The target is YrbL, a PhoP regulatory network protein from Pseudoxanthomonas. Its binding site combines a helix rich in arginine and hydrophobic residues, neighbouring loops with exposed nonpolar side chains, and a basic patch on another helix.

Target sequence: MVPQTHPDNDAEDRQGLQIISRGANRLCARDPGDPSHCLKFELPSSERTRVGARQRMRRWLAVRFPRFGENETELRAYRKLRARLGPDTDVYLAACHDLVDTPHGRALRCDCILLDDGTPAPSLYHYLFTESRYSAEVLCAAVDVFEAWLIRHQIPLFDLNAGNFVVLPHGDQARLVCIDTKSILSGKEILPFSRWSPSLMRRKIERRAQRLRQRIRAALGEAQ

The starting design is a three-helix minibinder of 81 residues: MSEFDKKYNFKELLEFMAEMAQNVIVYFQGSEVDDSEEFQELTDQMMELTDELRASGTNDPEELEEFKNRLKEIMERLEEL

Computed backbone of the complex, before any changes:
């Protein structure tokens, strides 16, 4: 968890960027050259204060194998999936386009998922903890649809947390769009004993989706 | 057939180890085991093994197979968590 949450002291903010979000390892800003796009910048290690075993390994990996930096990992995972699924990929994932050099540094350029009024779609996290716009029933149904899509296409995405999704209205319902594809496994194996079979992957996706639904219900205070 | 049944040269094995490290990071994201002592020890062992292979620069097939088998043991323990 990144302790810095304010916009007024970031180096990117002092240079006029519209900050959309800040994660543990990256900053997401609207592309000033094209507001339909986002730019993701990797944070320097000095701005990362939490160190657990996974974060230590991620830092080690990026140092020893630079192509496993977060931006490179996300772009590679998106391109592999896009090649396999075609345009249907972009119904549920924010498209990744390229790595670009900007005055604020090197960034991953992605689609910015927008509401009809042209503003960035808020995260699922926002709707759980900041603004009560959707019922737990509507949000859990959106999770069900996303889960079914992952299972149908055998997409090994297991990090189903509220910060990785934005929410679009869809009639009386909602649709989740995943804005971070670095958590999709790009290799041929997950772990030696978690060999690919449709049923093993399905079970893991189902457990993680159920966990997300439970967190949605808990956050919105609805009884089971 | 498991990717652990394949024969790898030095560069291929090093790449495979990096891919396995990435998979561990992703697989355990959001897991309660992330801060466990055993998880920390196994991930440290994985990093040390990979650094050892890189420093060795070996192209000896028997040494490469031994590195791969040691990685497999670490991954087996990780999967049990």
């Amino acid at each position: 968890m990144v302790p810095q949450t304010h916009p007024d002291n970031d180096a990117e903010d002092r240079q006029g960027l519209q900050i959309i979000s800040r994660g543990a390892n990256r900053l997401c800003a609207r592309d000033p050259g094209d507001p339909s796009h986002c730019l993701k910048f990797e944070l320097p290690s000095s701005e990362r204060t939490r160190v657990g075993a996974r974060q230590r390994m991620r830092r080690w990996l990026a140092v020893r194998f630079p192509r496993f930096g977060e931006n490179e990992t996300e772009l590679r995972a998106y391109r592999k999936l896009r090649a396999r699924l075609g345009p249907d990929t972009d119904v549920y994932l924010a498209a990744c386009h390229d790595l670009v050099d900007t005055p604020h540094g090197r960034a991953l350029r992605c689609d910015c998922i927008l509401l009809d009024d042209g503003t960035p779609a808020p995260s699922l996290y926002h709707y759980l903890f900041t603004e009560s716009r959707y019922s737990a029933e509507v949000l859990c149904a959106a999770v069900d649809v996303f889960e079914a899509w992952l299972i149908r296409h055998q997409i090994p995405l297991f990090d189903l947390n509220a910060g990785n999704f934005v929410v679009l209205p869809h009639g009386d319902q909602a649709r989740l769009v995943c804005i971070d594809t670095k958590s999709i496994l790009s290799g041929k194996e997950i772990l030696p004993f978690s060999r690919w079979s449709p049923s093993l992957m399905r079970r893991k996706i189902e457990r993680r989706a159920q966990r997300l639904r439970q967190r949605i219900r808990a956050a919105l205070g609805e009884a089971q | 057939m498991s990717e652990f049944d394949k024969k790898y040269n030095f560069k291929e094995l090093l790449e495979f180890m990096a891919e396995m490290a990435q998979n561990v990071i992703v697989y355990f994201q959001g897991s309660e085991v992330d801060d466990s002592e055993e998880f920390q020890e196994l991930t440290d062992q994985m990093m040390e093994l990979t650094d050892e292979l890189r420093a060795s620069g070996t192209n000896d097939p028997e040494e490469l197979e031994e590195f791969k088998n040691r990685l497999k043991e670490i991954m087996e323990r990780l999967e049990e968590l």

At the start, binder helices 1 and 2 lie against target M57, W60, F65 and F68. The loop between them reaches target D159, R208 and R211, while helix 3 meets the target loop from L191 to S194. All structures and binding effects described here are computed estimates, and confirming them would take experiments. Each variant is made from, and compared with, the best design so far, called the incumbent.

M20Q+E79G leaves the modelled interaction about as strong as before. Binder position 20 only grazes the target with either side chain. Binder E79 rests against target L191, F193 and S194 and hydrogen-bonds to the latter two, and glycine gives up nearly all of this. Those contacts may be dispensable, or their loss may be offset elsewhere, for example by a new hydrogen bond from binder Q29 to target R54. The starting design remains the incumbent.

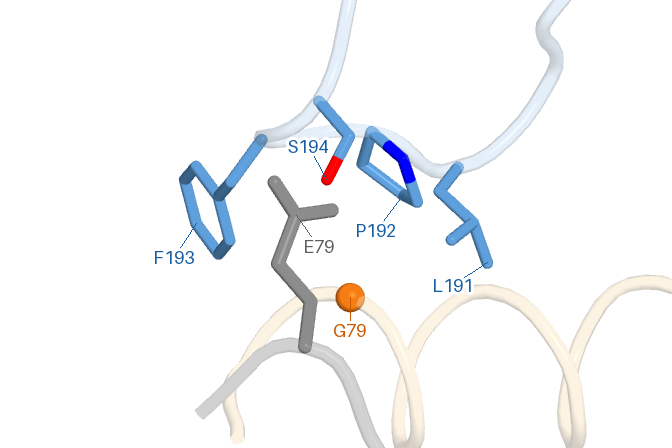
E79G beside target L191, P192, F193 and S194, with the old side chain in gray, the new one in orange and target residues in blue. Throughout, dashed lines are the polar contacts of just the one model drawn; only those that persist from model to model count as bonds in the text.

Q29E+E76M is neither favored nor disfavored by the calculation, and is not kept. In the binder loop, E29 gains salt bridges to target R54 and R58 and a hydrogen bond to S183, but it also brings a negative charge close to target D159. Attraction and repulsion plausibly cancel. On binder helix 3, M76 leans on target F193 just as the glutamate does.

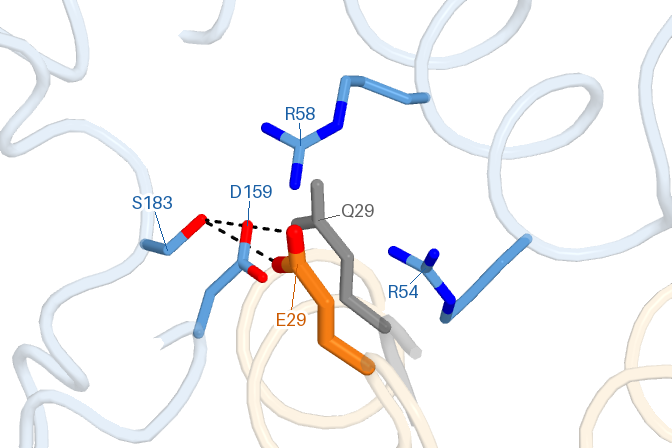
Q29E among target R54, R58, D159 and S183.

With E15D+M75Q, the modelled interaction gets stronger. On binder helix 1, the shorter D15 keeps the salt bridge to target R67. On helix 3, M75 lies against target L191 and P192, whereas Q75 stays on P192 and hydrogen-bonds to its backbone. Nearby, binder Y27 shifts from target I190 and L191 to F193, and binder N23 and V24 pick up contacts with the same loop. An amide that satisfies exposed backbone is a plausible source of the gain, although this variant cannot separate the edits. Both are carried forward in the new incumbent.

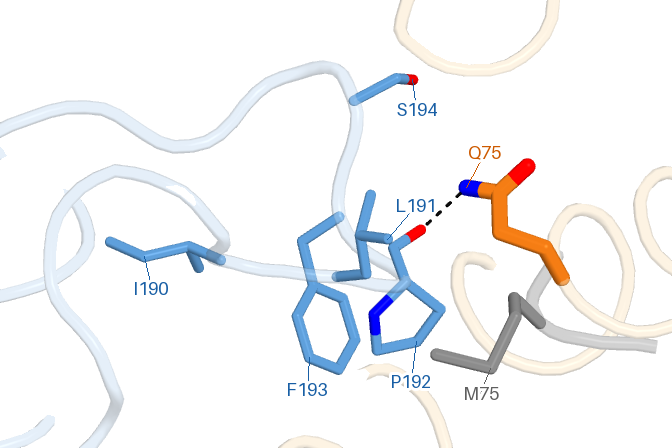
M75Q next to the target loop from I190 to S194.

Q29E+D51S is expected to bind about as well as the incumbent, which stays. Binder E29 again pairs with target R54 and R58 at the price of sitting near D159. On binder helix 2, serine gives up the hydrogen bond from D51 to target W60 and the salt bridge to R64. These appear not to be essential, though new packing of binder V24 on target M57 and binder R54 on target F65 may compensate.

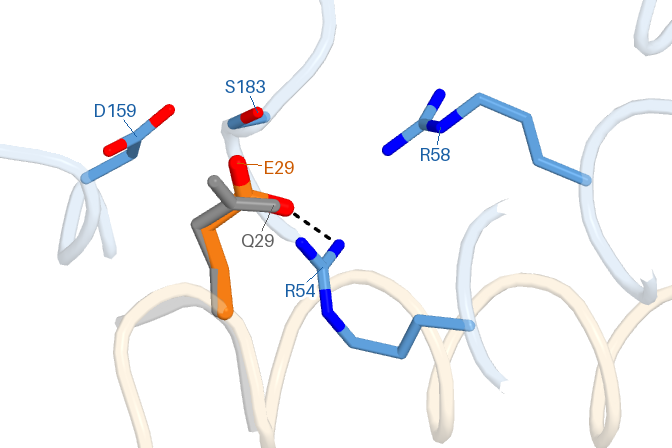
Q29E with target R54, R58, D159 and S183 around it.

The calculation disfavors M20E+D51R. Binder M20 loses its contact with target P192, position 51 lets go of target W60 and R64, and neither new side chain finds a lasting partner. Binder N23 and V24 also slip off target L191 and P192. Since the variants containing Q20 or S51 hold level, the new charges are reasonable suspects: arginine near target R64, or glutamate beside a largely nonpolar loop. Neither edit is kept.

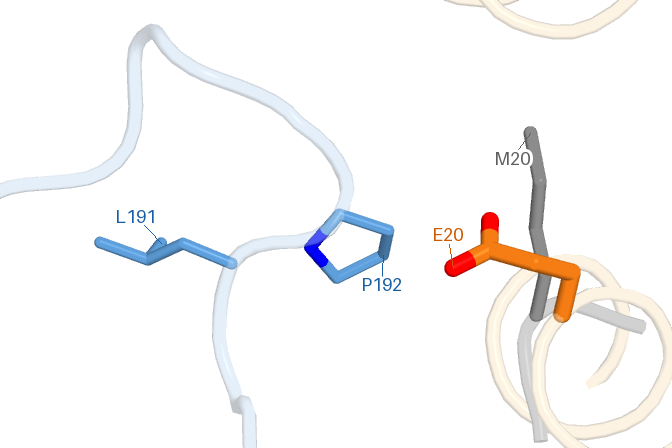
M20E near target L191 and P192.

F16Y makes no appreciable difference to predicted binding and is set aside. The ring on binder helix 1 moves from target L191 to I190, and its added hydroxyl finds no hydrogen bond on the target. Binder M20 also gains contact with I190 while other contacts along that loop lapse, suggesting an even exchange of packing.

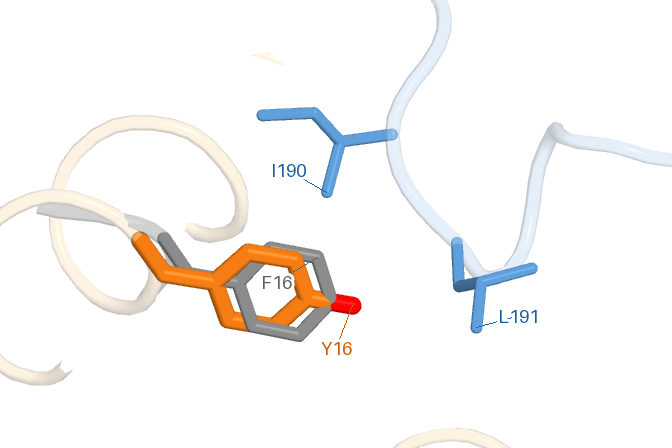
F16Y alongside target I190 and L191.

For E3F, the modelled interaction is essentially unchanged. Near the binder's N-terminus, E3 rests on target L191, while phenylalanine only brushes E189 and I190. The ring apparently finds nowhere to bury itself from this loop position, and the incumbent stands.

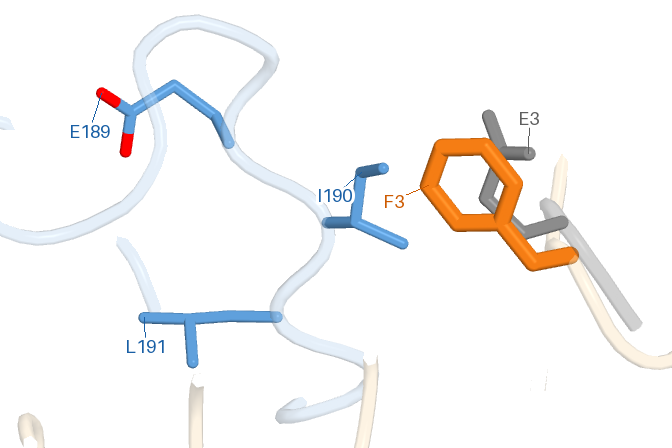
E3F by target E189, I190 and L191.

A18Y+E79Q is expected to be a much weaker binder and is dropped. The small A18 on binder helix 1 sits against target F65 and F68. Tyrosine reaches target W60, L61 and R64 as well, but binder L14 and T50 lose target F65, and binder D15 loses its salt bridge to R67, which binder E19 takes up. Binder Q79 retains contact with target F193 but not the hydrogen bonds of E79. Because an earlier variant tolerates glycine at 79, the likelier cause is a bulky tyrosine prying apart a close fit.

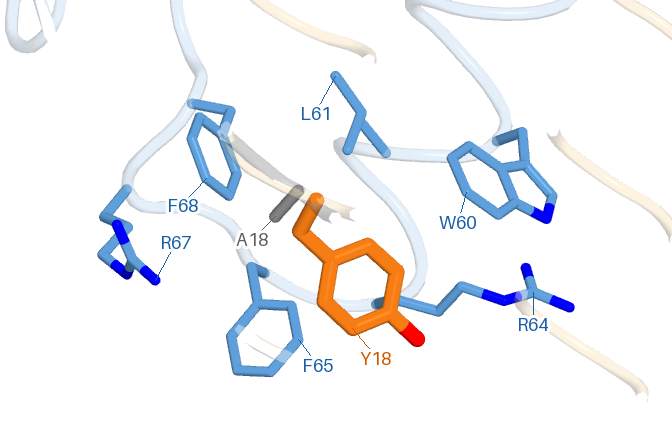
A18Y amid target W60, L61, R64, F65, R67 and F68.

With A18I alone, the modelled interaction gets weaker. Isoleucine still touches target F65 and F68, but further along the helix binder A21 loses target M57 and L61, and binder I25 loses target R54. Gains elsewhere, including a hydrogen bond from binder Q22 to target T73, do not make up the difference. The site seems to leave little room at position 18, and alanine stays.

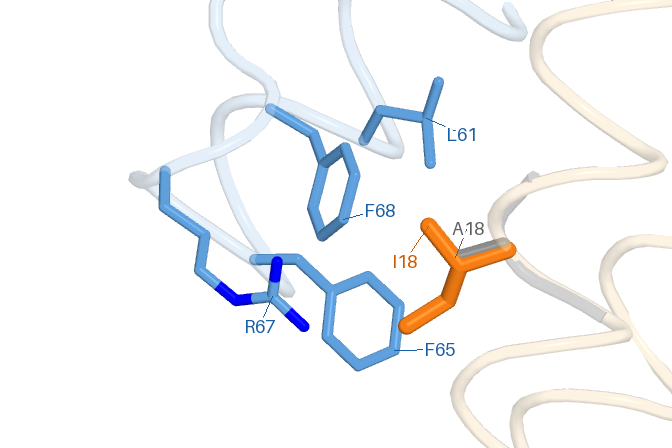
A18I facing target L61, F65, R67 and F68.

The calculation is indifferent to N23M. On binder helix 1, N23 touches target L185 and L191 and hydrogen-bonds to the backbone of S186. Methionine gives up that bond and extends to target F193 and W196. Wider hydrophobic contact seems only to repay the lost polar one, so the incumbent keeps asparagine.

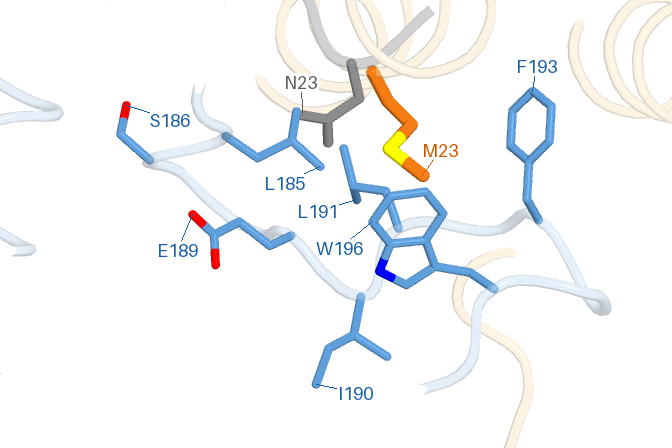
N23M with the target loop, including L185, S186, L191, F193 and W196.

L14F+S31M is disfavored by the calculation and goes no further. Binder position 14 meets target F65 with either side chain, and loop position 31 stays at the fringe of the basic patch around target R208. Elsewhere, binder N23 and V24 lose target L191 and P192, but the same losses accompany F16Y without penalty. The contacts do not clearly explain this result.

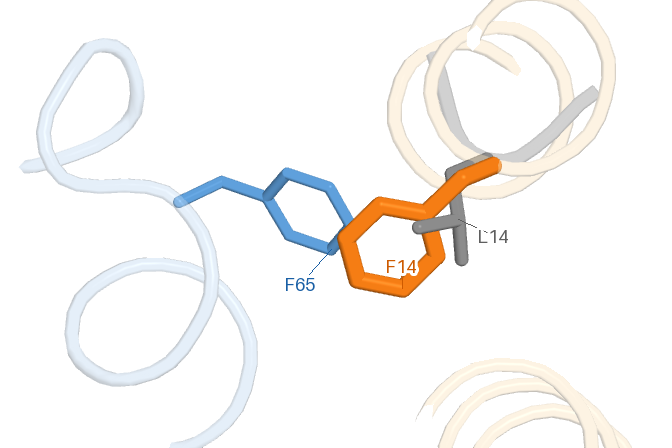
L14F against target F65.

E19Y+D51L gives what is expected to be a weaker binder. On binder helix 1, Y19 settles on target F68, which E19 only skims. Binder L51 stays against target W60 and R64 but cannot form the aspartate's hydrogen bond or salt bridge. Further away, binder Q75 loses its hydrogen bond to the backbone of target P192. The combined polar losses may outweigh the added packing, but neither edit can be blamed alone, and both are discarded.

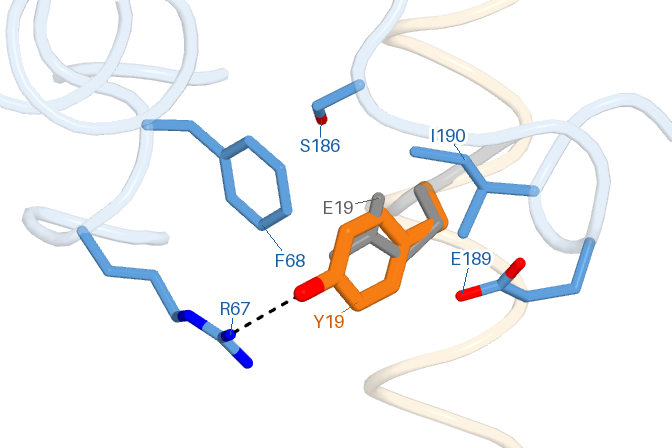
E19Y in the vicinity of target R67, F68, S186, E189 and I190.

Q29Y comes out level with the incumbent in the calculation. Tyrosine preserves the binder loop's packing on target R54 and D159, the hydrogen bond to D159 and the backbone bond to R208. It adds contact with target S183 but loses the hydrogen bond to R54. There is evidently room for a ring here, with no net benefit, and Q29 remains.

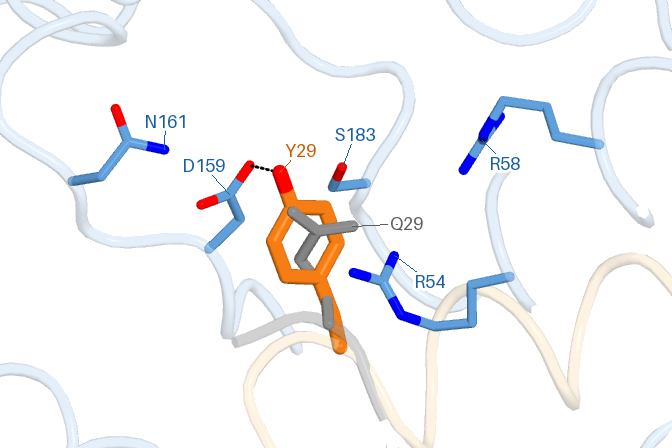
Q29Y surrounded by target R54, R58, D159, N161 and S183.

Predicted binding holds steady with E19N+R54V. Binder N19 turns from the edge of target R67 and F68 to lie on I190. On binder helix 2, V54 still touches target R64 but lacks the arginine's hydrogen bond to its backbone. Neither original side chain looks critical, although opposing effects could be hidden in the pair. The incumbent is unchanged.

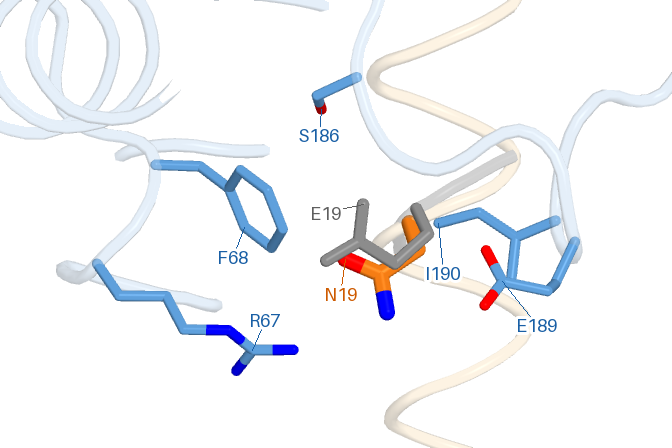
E19N shown with target R67, F68, S186, E189 and I190.

S31D neither strengthens nor weakens the modelled interaction appreciably, and is not adopted. The binder's serine makes only glancing contact with target R208 and R211, while aspartate forms salt bridges to K204 and R208. Meanwhile, binder M20, N23 and V24 lose contacts with target L191 and P192. The charges match, but those losses, or the cost of taking charged groups out of water, may absorb the benefit.

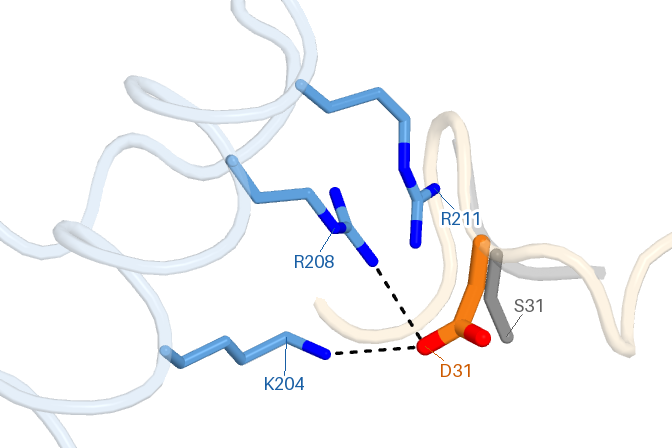
S31D opposite target K204, R208 and R211.

Q22F is favored by the calculation. On binder helix 1, Q22 packs only against target F68, whereas phenylalanine reaches L61, F68, T73 and S186. The ring probably fills a partly hydrophobic recess between the target's helix and loops that glutamine leaves underused. Binder A21 gives up target L61, and binder V24 gains M57. This variant becomes the incumbent, carrying F22 along with D15 and Q75.

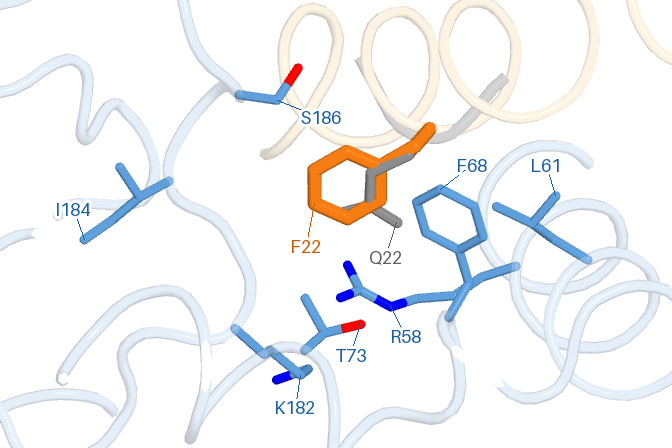
Q22F among target residues including L61, F68, T73 and S186.

D15E, which restores the starting residue, is expected to bind much like the incumbent. Either acid on the binder forms the salt bridge to target R67, so side-chain length seems to matter little. This points to M75Q as the main source of the earlier gain from E15D+M75Q, with the caveat that F22 is now present. D15 is retained.

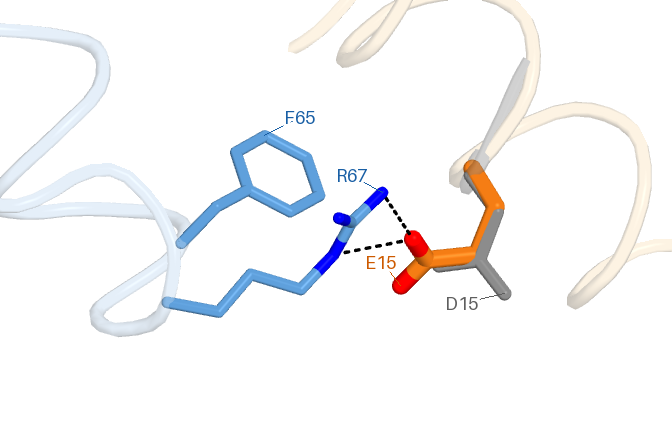
D15E beside target F65 and R67.

The best design overall is E15D+Q22F+M75Q. It is expected to be a much stronger binder than the starting design, and its interface is predicted with confidence.

Final sequence: MSEFDKKYNFKELLDFMAEMAFNVIVYFQGSEVDDSEEFQELTDQMMELTDELRASGTNDPEELEEFKNRLKEIQERLEEL

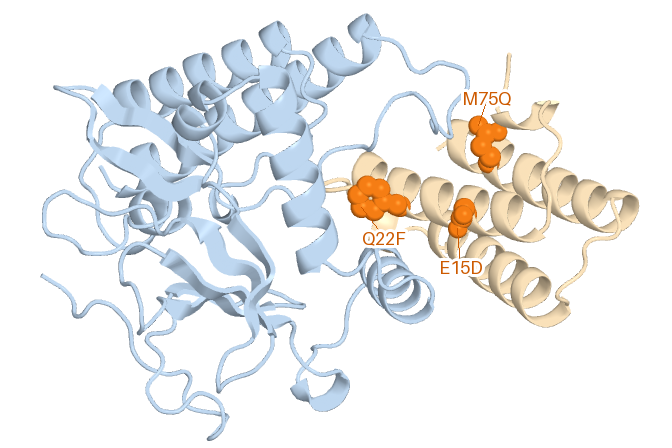
The whole final complex, with the target in pale blue, the binder in pale orange and the side chains that differ from the start as orange spheres.

For this target, the predictions favor a binder whose first helix fits closely against target M57, L61, F65 and F68, with side chains sized to the available space. That means an aromatic ring at binder position 22, the clearest single gain, and a small alanine at 18. Binder L14, A21, V24 and I25, with T43, M46, M47 and T50 from helix 2, complete this surface in the model, though most are untested. At the target loop around P192, the predictions appear to favor a side chain at binder position 75 that can hydrogen-bond to backbone, as glutamine does.

Around that core, either acid serves at binder position 15 opposite target R67. Glutamine at 29 is sufficient beside target R54 and D159, and aspartate at 51 suits target W60 and R64, although a variant with serine there holds level. The predictions argue against bulk at binder position 18 and, less certainly because the edits come in pairs, against M20E+D51R, E19Y+D51L and L14F+S31M as guides to any one position. Extra salt bridges from binder positions 29 and 31 bring no computed gain despite the site's many basic residues, so the predictions favor filling available space without displacing neighbours over adding charge.